Q: The target is the hydrogenase maturation factor HypA from a Lentisphaerota bacterium.

Target sequence: MHELAIATALAESLIEYMQKHNVKVSCAHVRVGLLSGIDPVALEFAWEPAVENFAGCGLENCKLKINQALLQHRCSECGKVFEFKNWQIECPECKKETLRRESGSEFVLESIEVEDV

Starting nanobody, numbered sequentially along the chain: QVQLQESGGGLEQPGGSLRLSCATSGVTSFISLIGWYRQAPGKQRELVATFILRYGTFYADFVEGRFTISRDNAKNTVYLQMNGLRPEDTAVYYCHADIFDLVRLKIDEYWGQGTQVTVSS

Modelled complex:
């Protein structure tokens, strides 16, 4: 449910961009953190229906590429950064509960690929 | 406008209980995570407990089963039930949330003003 609303909002944003700059967007690159609450598979599935709601808009062949970012934690004892697929608190090196979350809850439109009209 | 409003702090005896509340308002899309941090004088702010959408609940180890985070979606409120209070639990407790803004297509971080919990020695 959330993912269709997100895909729809993204499509709307790209349509506005295309109209303002008179370009065609052929690809949108999105980075999604594990703690964002956004399922990248569901978001990818939602993309085609979202674009179809704006038939004739210029996004019909636009690809959505999703990069899922892992959780990054920094150990307050040794300073090392670790990546995990799930929440962790114990440093693999120090064996203490010293990990602090550094990233993992982002949603970012990293880049778009455009073509002149 | 997103707002997080804490309440329920106060003075308690060792072994006592308090329930903190965080009422959320102005959320137009969804909360990706929401929970509680605390900061004692002279210490850095630290995680206590958090709900994470699709992931579940996480508790810091120092909680040791004494605190329980819960949620009442009808009231847009998150609670922290604090049992077995100790003097070292004395701190300002902050509600914290990451909230997705569908208009800006961004996740923004929000903090409440904090509520003081004091456990006498």
């Amino acid at each position: 449910m959330h993912e269709l609303a997100i895909a729809t909002a993204l499509a709307e944003s790209l349509i506005e961009y295309m109209q303002k700059h008179n370009v065609k967007v052929s690809c949108a690159h999105v980075r999604v953190g594990l703690l964002s609450g956004i399922d990248p598979v569901a978001l990818e599935f939602a993309w085609e229906p979202a674009v179809e709601n704006f038939a004739g808009c210029g996004l019909e062949n636009c690809k959505l590429k999703i990069n899922q970012a892992l959780l990054q934690h920094r150990c307050s004892e040794c300073g090392k950064v670790f990546e995990f697929k799930n929440w962790q608190i114990e440093c693999p090196e120090c064996k203490k509960e010293t990990l602090r979350r550094e990233s993992g809850s982002e949603f970012v439109l990293e880049s778009i690929e455009v073509e002149d009209v | 406008q997103v707002q997080l409003q804490e309440s329920g702090g106060g003075l308690e005896q060792p072994g006592g209980s308090l329930r903190l509340s965080c009422a959320t308002s102005g959320v137009t899309s969804f909360i990706s995570l929401i929970g509680w941090y605390r900061q004692a004088p002279g210490k850095q702010r630290e995680l206590v407990a958090t709900f994470i959408l699709r992931y579940g609940t996480f508790y810091a180890d120092f909680v040791e089963g004494r605190f329980t985070i819960s949620r009442d979606n009808a009231k847009n409120t998150v609670y922290l039930q604090m049992n077995g209070l100790r003097p070292e639990d004395t701190a300002v407790y902050y509600c914290h949330a990451d909230i997705f803004d569908l208009v800006r297509l961004k996740i923004d971080e929000y903090w409440g003003q904090g509520t003081q919990v004091t456990v006498s020695s």

A: All structures and outcomes here are computed with a structural model, so they are plausible but have not been checked by experiment.

Q: What does I107H, in the binder's CDR3, do?

A: It is computed to be neutral, so the starting design remains the baseline. Ile107 rests against the target's Ser36, Ser105 and Glu106. Histidine adds hydrogen bonds to the backbone of both serines but gives up Glu106, and the gain and loss may cancel.

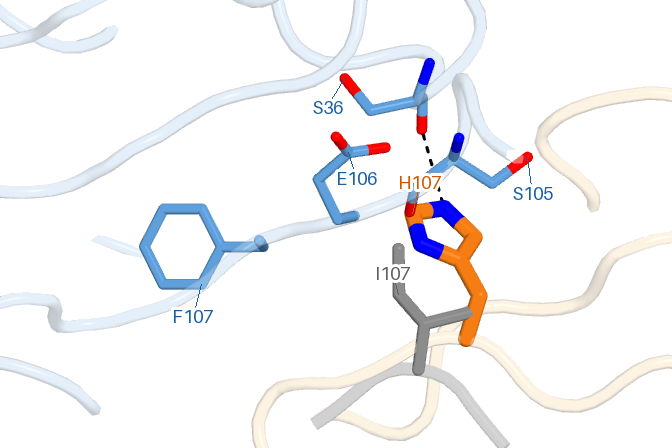
I107H beside target Ser36, Ser105, Glu106 and Phe107, with the old side chain in gray, the new one in orange and target residues in blue. Throughout, dashed lines are the polar contacts of just the one model drawn; the description keeps to bonds found in a majority of the models.

Q: What about R54P in CDR2 with L102E in CDR3?

A: The pair is computed to be strongly unfavorable and is dropped. No reliable bound structure emerges. In the baseline, Arg54 forms a salt bridge with target Glu3, hydrogen-bonds to the Gly37 backbone and touches Asp39, while Leu102 lies on target Ala5 and Ile6. Proline could distort the loop, and glutamate would bring charge to a nonpolar helix surface. Either could be responsible.

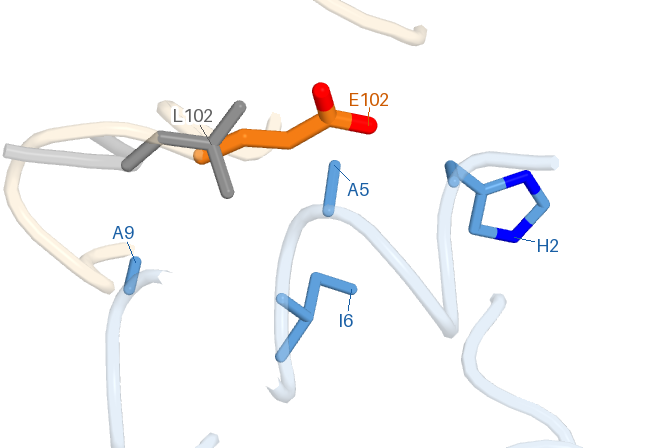
L102E with target His2, Ala5, Ile6 and Ala9.

Q: How does S32N in CDR1 fare alongside F58V in CDR2?

A: This design is computed to be unfavorable, and the baseline stands. Asn32 keeps serine's contact with target Ser36 and adds a hydrogen bond to its backbone. Phe58 spans target Trp87 and Ile89, whereas valine reaches only Trp87. The cost could come from that reduced nonpolar coverage, from the larger residue at 32, or from both.

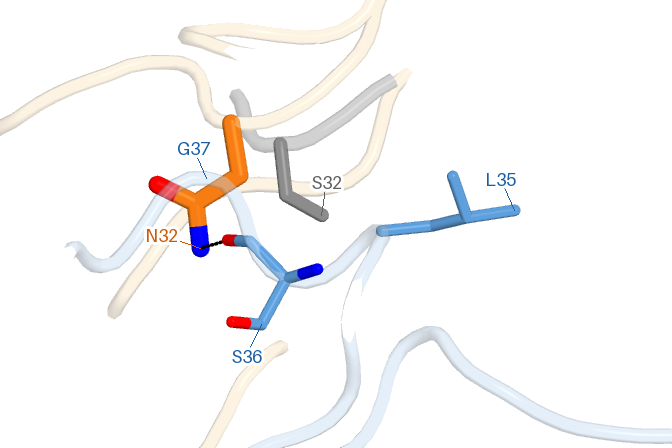
S32N with target Leu35, Ser36 and Gly37.

Q: Suppose the binder takes R54S and D98S.

A: The computed effect is neutral, and neither is kept. Ser54 only grazes the target's Glu3, Gly37 and Asp39. In CDR3, Ser98 loses aspartate's salt bridge to target Arg101 and its hydrogen bond to target Ser105. The binder's Ile52 also leaves Trp87 and its Phe58 leaves Ile89, while framework Gln44 gains a hydrogen bond to target Arg100. The salt bridges appear dispensable here, perhaps because water competes for those charges.

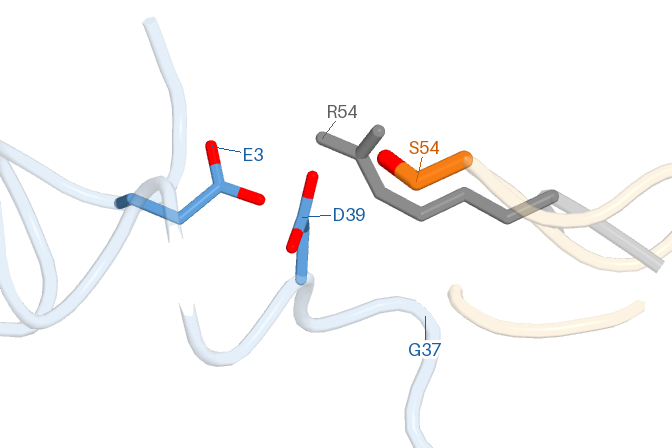
R54S with target Glu3, Gly37 and Asp39.

Q: And R54N together with L105M in CDR3?

A: Together they are computed to make no real difference, so the baseline is unchanged. Asn54 preserves the hydrogen bond to the target's Gly37 backbone without the Glu3 salt bridge. Met105 covers target Ala9, Leu10 and Phe107 just as leucine does, as might be expected of a flexible nonpolar side chain of similar size.

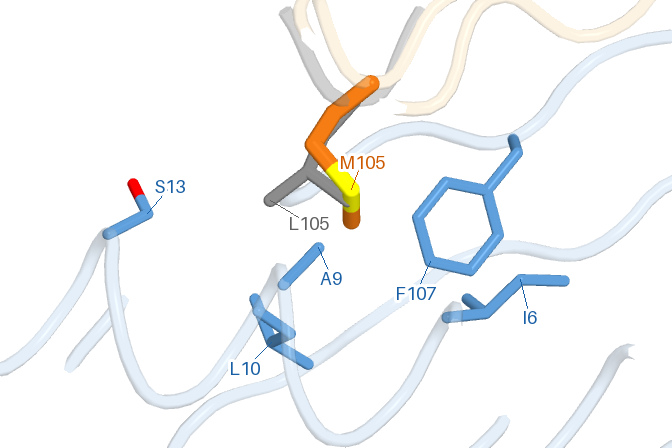
L105M with target Ile6, Ala9, Leu10, Ser13 and Phe107.

Q: What happens with F30T in CDR1 and L102M?

A: The result is computed to be highly unfavorable, and both are discarded. The model cannot place this binder with confidence. Baseline Phe30 lies against target His2, Ile6 and Ile38, a surface that the small, polar threonine probably cannot cover. Methionine is a milder replacement for Leu102 on target Ala5 and Ile6, but the two effects cannot be separated.

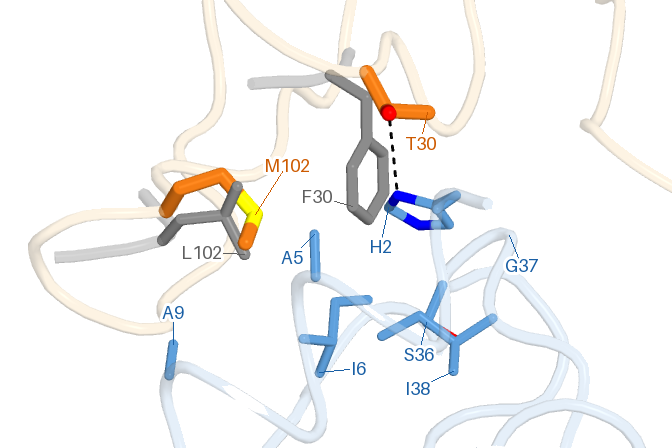
F30T and L102M with target His2, Ala5, Ile6, Ala9, Ser36, Gly37 and Ile38.

Q: What does D98E do by itself?

A: It is computed to be favorable and enters the baseline. Glu98 has the same salt bridge to target Arg101 and hydrogen bond to target Ser105 as aspartate. Elsewhere, the binder's Leu102 now also reaches target Ala9. The extra methylene may let the acid meet its partners while CDR3 sits more comfortably, though the contacts do not establish this.

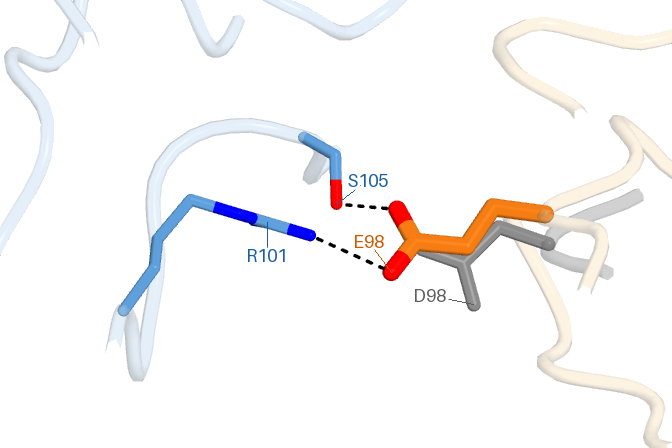
D98E with target Arg101 and Ser105.

Q: With Glu98 in place, how does F58T compare?

A: Threonine is computed to be unfavorable, so Phe58 stays. Like valine earlier, it touches target Trp87 but falls short of Ile89. The binder also loses Leu102's contact with Ala9 and a hydrogen bond that Ser32 makes in this baseline to the Ser36 backbone. A broad aromatic ring seems to suit this nonpolar patch better than a short, branched side chain.

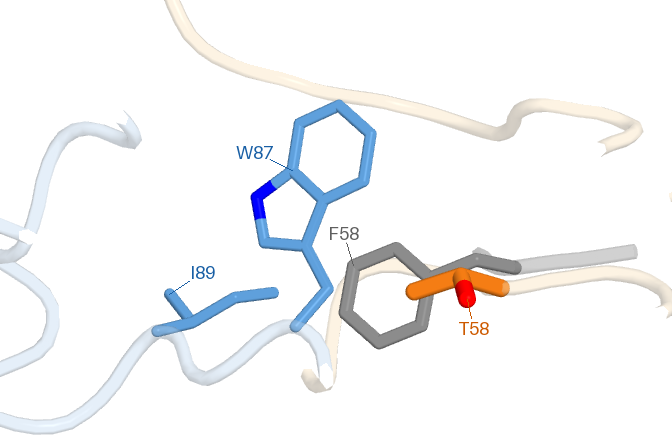
F58T with target Trp87 and Ile89.

Q: What is the effect of S32L?

A: This substitution is computed to be unfavorable and is left out. Leucine still touches target Ser36 but cannot hydrogen-bond to its backbone as serine does. The binder's Phe30 shifts from target Ile6 and Ile38 to Ala5, and its Phe58 loses Ile89, while Leu53 picks up target His2 and Asp61 picks up Ile89. The rearrangement suggests that leucine is too bulky here.

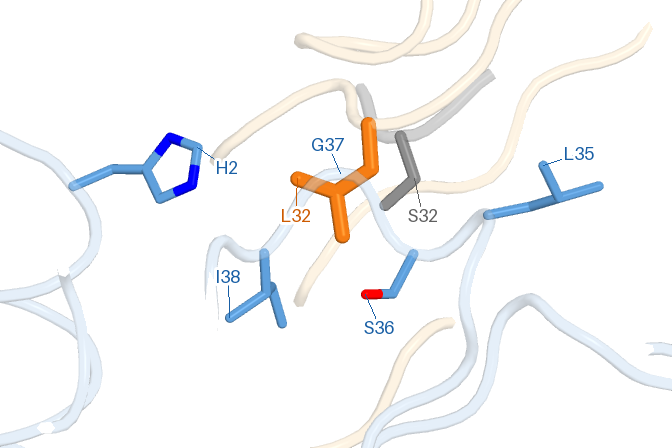
S32L with target His2, Leu35, Ser36, Gly37 and Ile38.

Q: How about S32A combined with I107H?

A: The combination is computed to be favorable, and both join the baseline. Ala32 stays against target Ser36 without serine's hydrogen bond. Where Ile107 touches target Ser36 and Glu106, His107 keeps both and hydrogen-bonds to the backbone of Ser36 and Ser105. The binder's Leu102 loses Ala9. Since I107H alone is neutral in the starting design, the benefit may come from alanine or from the pairing, with histidine taking over the bonding to Ser36.

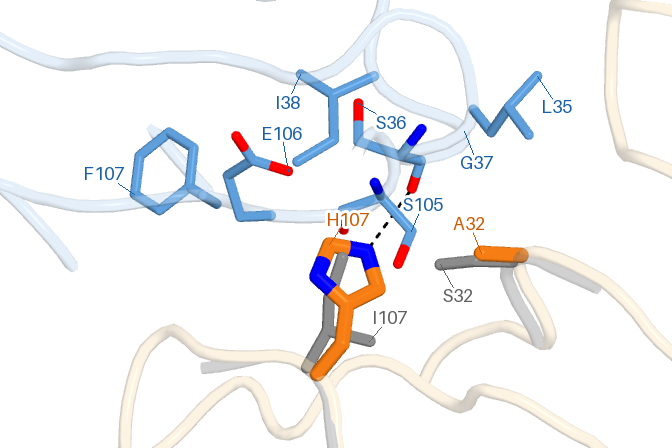
I107H and S32A with target Leu35, Ser36, Gly37, Ile38, Ser105, Glu106 and Phe107.

Q: What does F30L do to this baseline?

A: It is computed to be very unfavorable, and Phe30 is retained. Phenylalanine here covers target His2, Ile6, Gly37 and Ile38, but leucine misses both isoleucines. The binder's Arg54 loses its Glu3 salt bridge and moves its hydrogen bond from the Gly37 backbone to that of Ile38, and His107 loses target Glu106. Being nonpolar is apparently not enough at 30, where the ring's reach seems to matter.

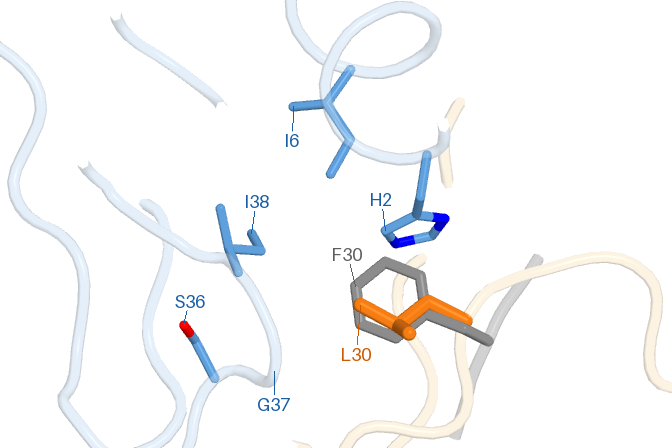
F30L with target His2, Ile6, Ser36, Gly37 and Ile38.

Q: What if CDR3 carries L102M and L105W?

A: That design is computed to be strongly unfavorable and is not adopted. Met102 keeps target Ala5 and Ile6, and Trp105 adds Ile6 to leucine's contacts with Ala9, Leu10 and Phe107. However, the binder's Phe100 loses Ile6, Phe30 loses Gly37 and Arg54 loses Asp39. Tryptophan may crowd its neighbors off the target, although methionine could share the blame.

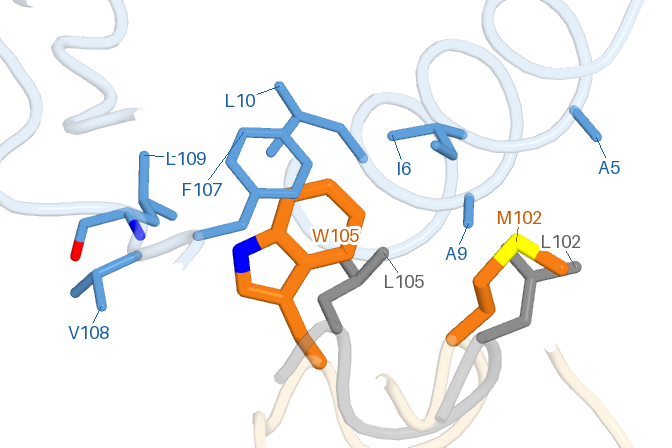
L105W and L102M with target Ala5, Ile6, Ala9, Leu10, Phe107, Val108 and Leu109.

Q: And F30L paired with Y55F in CDR2?

A: The outcome is computed to be highly unfavorable, so neither carries forward. Leu30 again misses target Ile6 and Ile38, and His107 loses Glu106. Tyr55 touches target Leu35 and hydrogen-bonds to the Lys85 backbone, whereas phenylalanine, lacking the hydroxyl, rests on Leu34 instead. F30L alone already brings a large penalty, so this says little about Y55F.

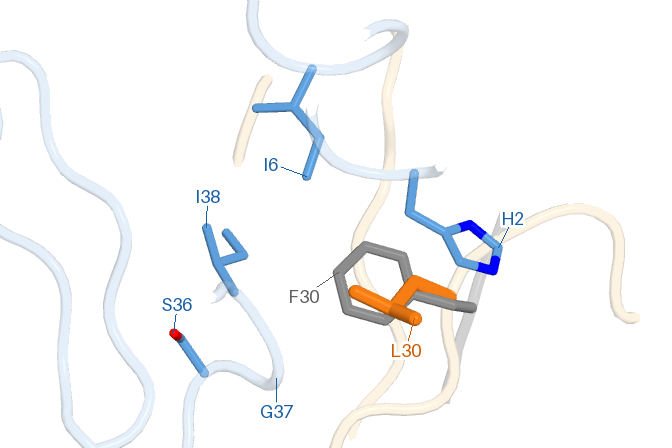
F30L with target His2, Ile6, Ser36, Gly37 and Ile38.

Q: How do A32L and the CDR3 substitution F100V fare?

A: They are computed to be very unfavorable together, and the baseline holds. No dependable binding arrangement is predicted. Baseline Ala32 sits against target Ser36, and Phe100 bridges target Ile6, Ile38 and Phe107. Leucine at 32 has already scored poorly against serine, and valine probably leaves a gap among those nonpolar residues, but their shares are unknown.

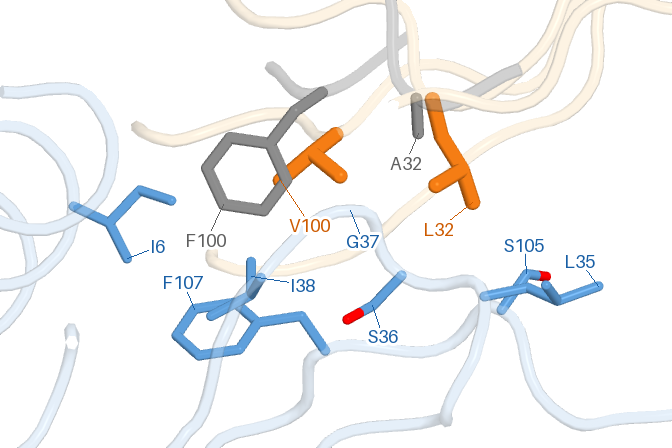
A32L and F100V with target Ile6, Leu35, Ser36, Gly37, Ile38, Ser105 and Phe107.

Q: What comes of Y55H with V103P in CDR3?

A: This pair is computed to be favorable and becomes part of the baseline. His55 trades tyrosine's contacts with target Leu35 and Lys85 for a hydrogen bond to the Leu34 backbone. Neither valine nor proline at 103 touches the target consistently, though proline might stiffen the loop in a useful shape. Framework Arg45 also gains a backbone hydrogen bond to target Arg100. Neither substitution can be credited alone.

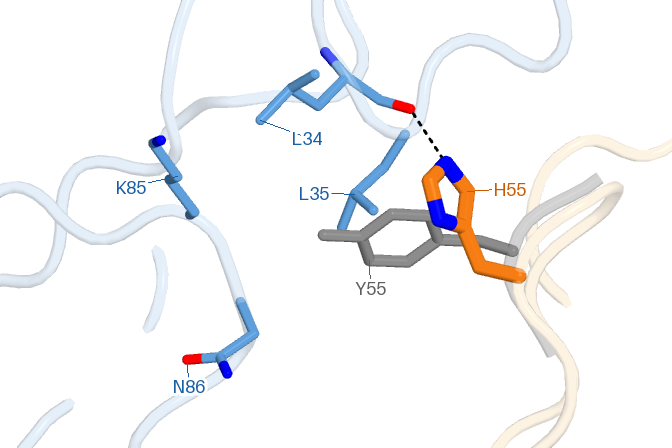
Y55H with target Leu34, Leu35, Lys85 and Asn86.

Q: What does L53K in CDR2 change?

A: Its effect is computed to be neutral, and Leu53 stays. Lysine lies against target Gly37 as leucine does, presumably through the nonpolar part of its side chain. The neighboring Arg54 loses its salt bridge to target Glu3, again suggesting that this bridge contributes little.

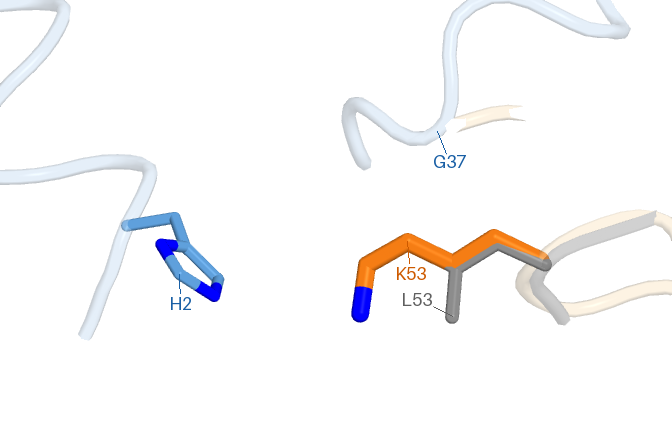
L53K with target His2 and Gly37.

Q: What about L33G in CDR1?

A: Glycine is computed to be strongly unfavorable and is rejected. Leu33 sits against target Leu35, while Gly33 makes no lasting contact, and the binder's Arg45 loses its backbone hydrogen bond to target Arg100. Removing the side chain probably leaves a nonpolar cavity and may also loosen the binder's backbone.

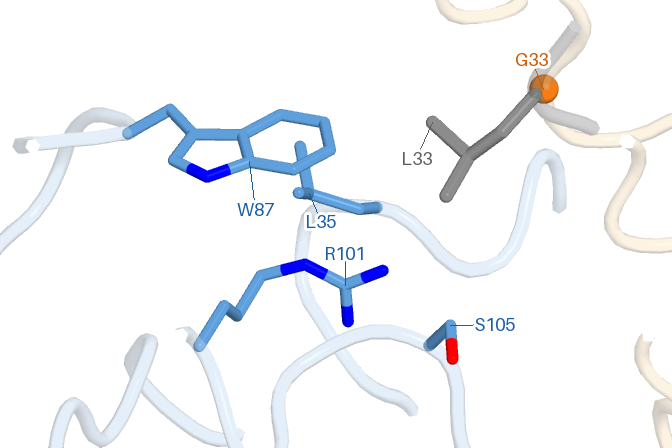
L33G with target Leu35, Trp87, Arg101 and Ser105.

Q: How does F30H with L53V compare?

A: These substitutions are computed to be highly unfavorable, leaving the baseline as it is. His30 still touches target Gly37 and hydrogen-bonds to the backbone of Ser36 and Gly37, but abandons Ile6 and Ile38. Val53 only brushes the Gly37 that leucine rests on. The loss at 30 resembles that of F30L, suggesting that polar bonds cannot replace the nonpolar contact, though valine may contribute too.

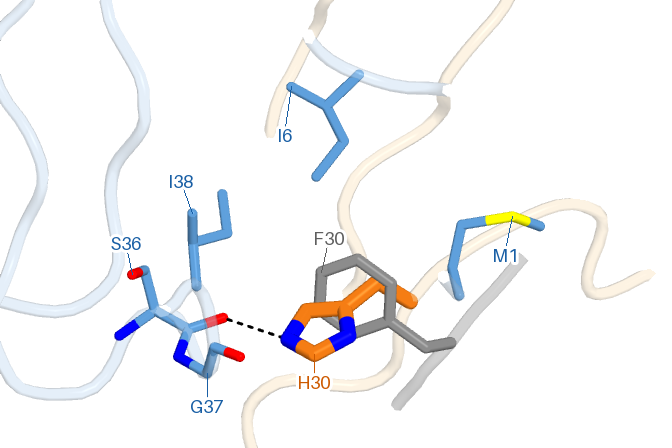
F30H with target Met1, Ile6, Ser36, Gly37 and Ile38.

Q: Which design is best overall?

A: The one carrying S32A, Y55H, D98E, V103P and I107H. It is computed to be far more favorable than the start, with a confidently predicted interface.

Its sequence is: QVQLQESGGGLEQPGGSLRLSCATSGVTSFIALIGWYRQAPGKQRELVATFILRHGTFYADFVEGRFTISRDNAKNTVYLQMNGLRPEDTAVYYCHAEIFDLPRLKHDEYWGQGTQVTVSS

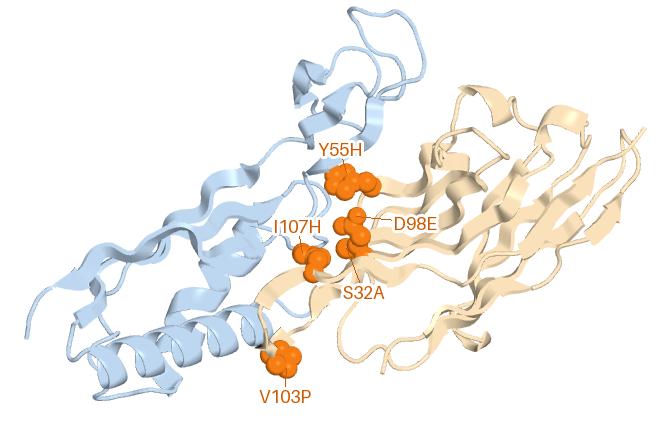
The whole final complex, with the target in pale blue, the binder in pale orange and the side chains that differ from the start as orange spheres.

Q: What does this target want from a binder?

A: The predictions favor close nonpolar coverage of the target's helix from Ala5 to Leu10, along with its Ile38 and Phe107. The binder supplies this through Phe30, Phe100, Leu102 and Leu105. The evidence is clearest for phenylalanine at 30, since the other three change only in pairs. On the neighboring surface, the predictions favor leucine at binder position 33 against target Leu35, and an aromatic ring at 58 against Trp87.

Along the target's Leu34 to Gly37 loop, they favor a small residue at binder position 32, and histidines at 55 and 107 that hydrogen-bond to exposed backbone, each gain coming with a partner substitution. Glutamate is preferred to aspartate at 98, facing target Arg101. Positions 53 and 54 tolerate some change, and the salt bridge to target Glu3 seems optional.

The predictions argue against shrinking the binder's side chains at 30, 33 or 58, adding bulk at 32 and, less certainly, placing tryptophan at 105 or charge at 102. Added hydrogen bonds do not appear to make up for uncovering the target's Ile6 and Ile38.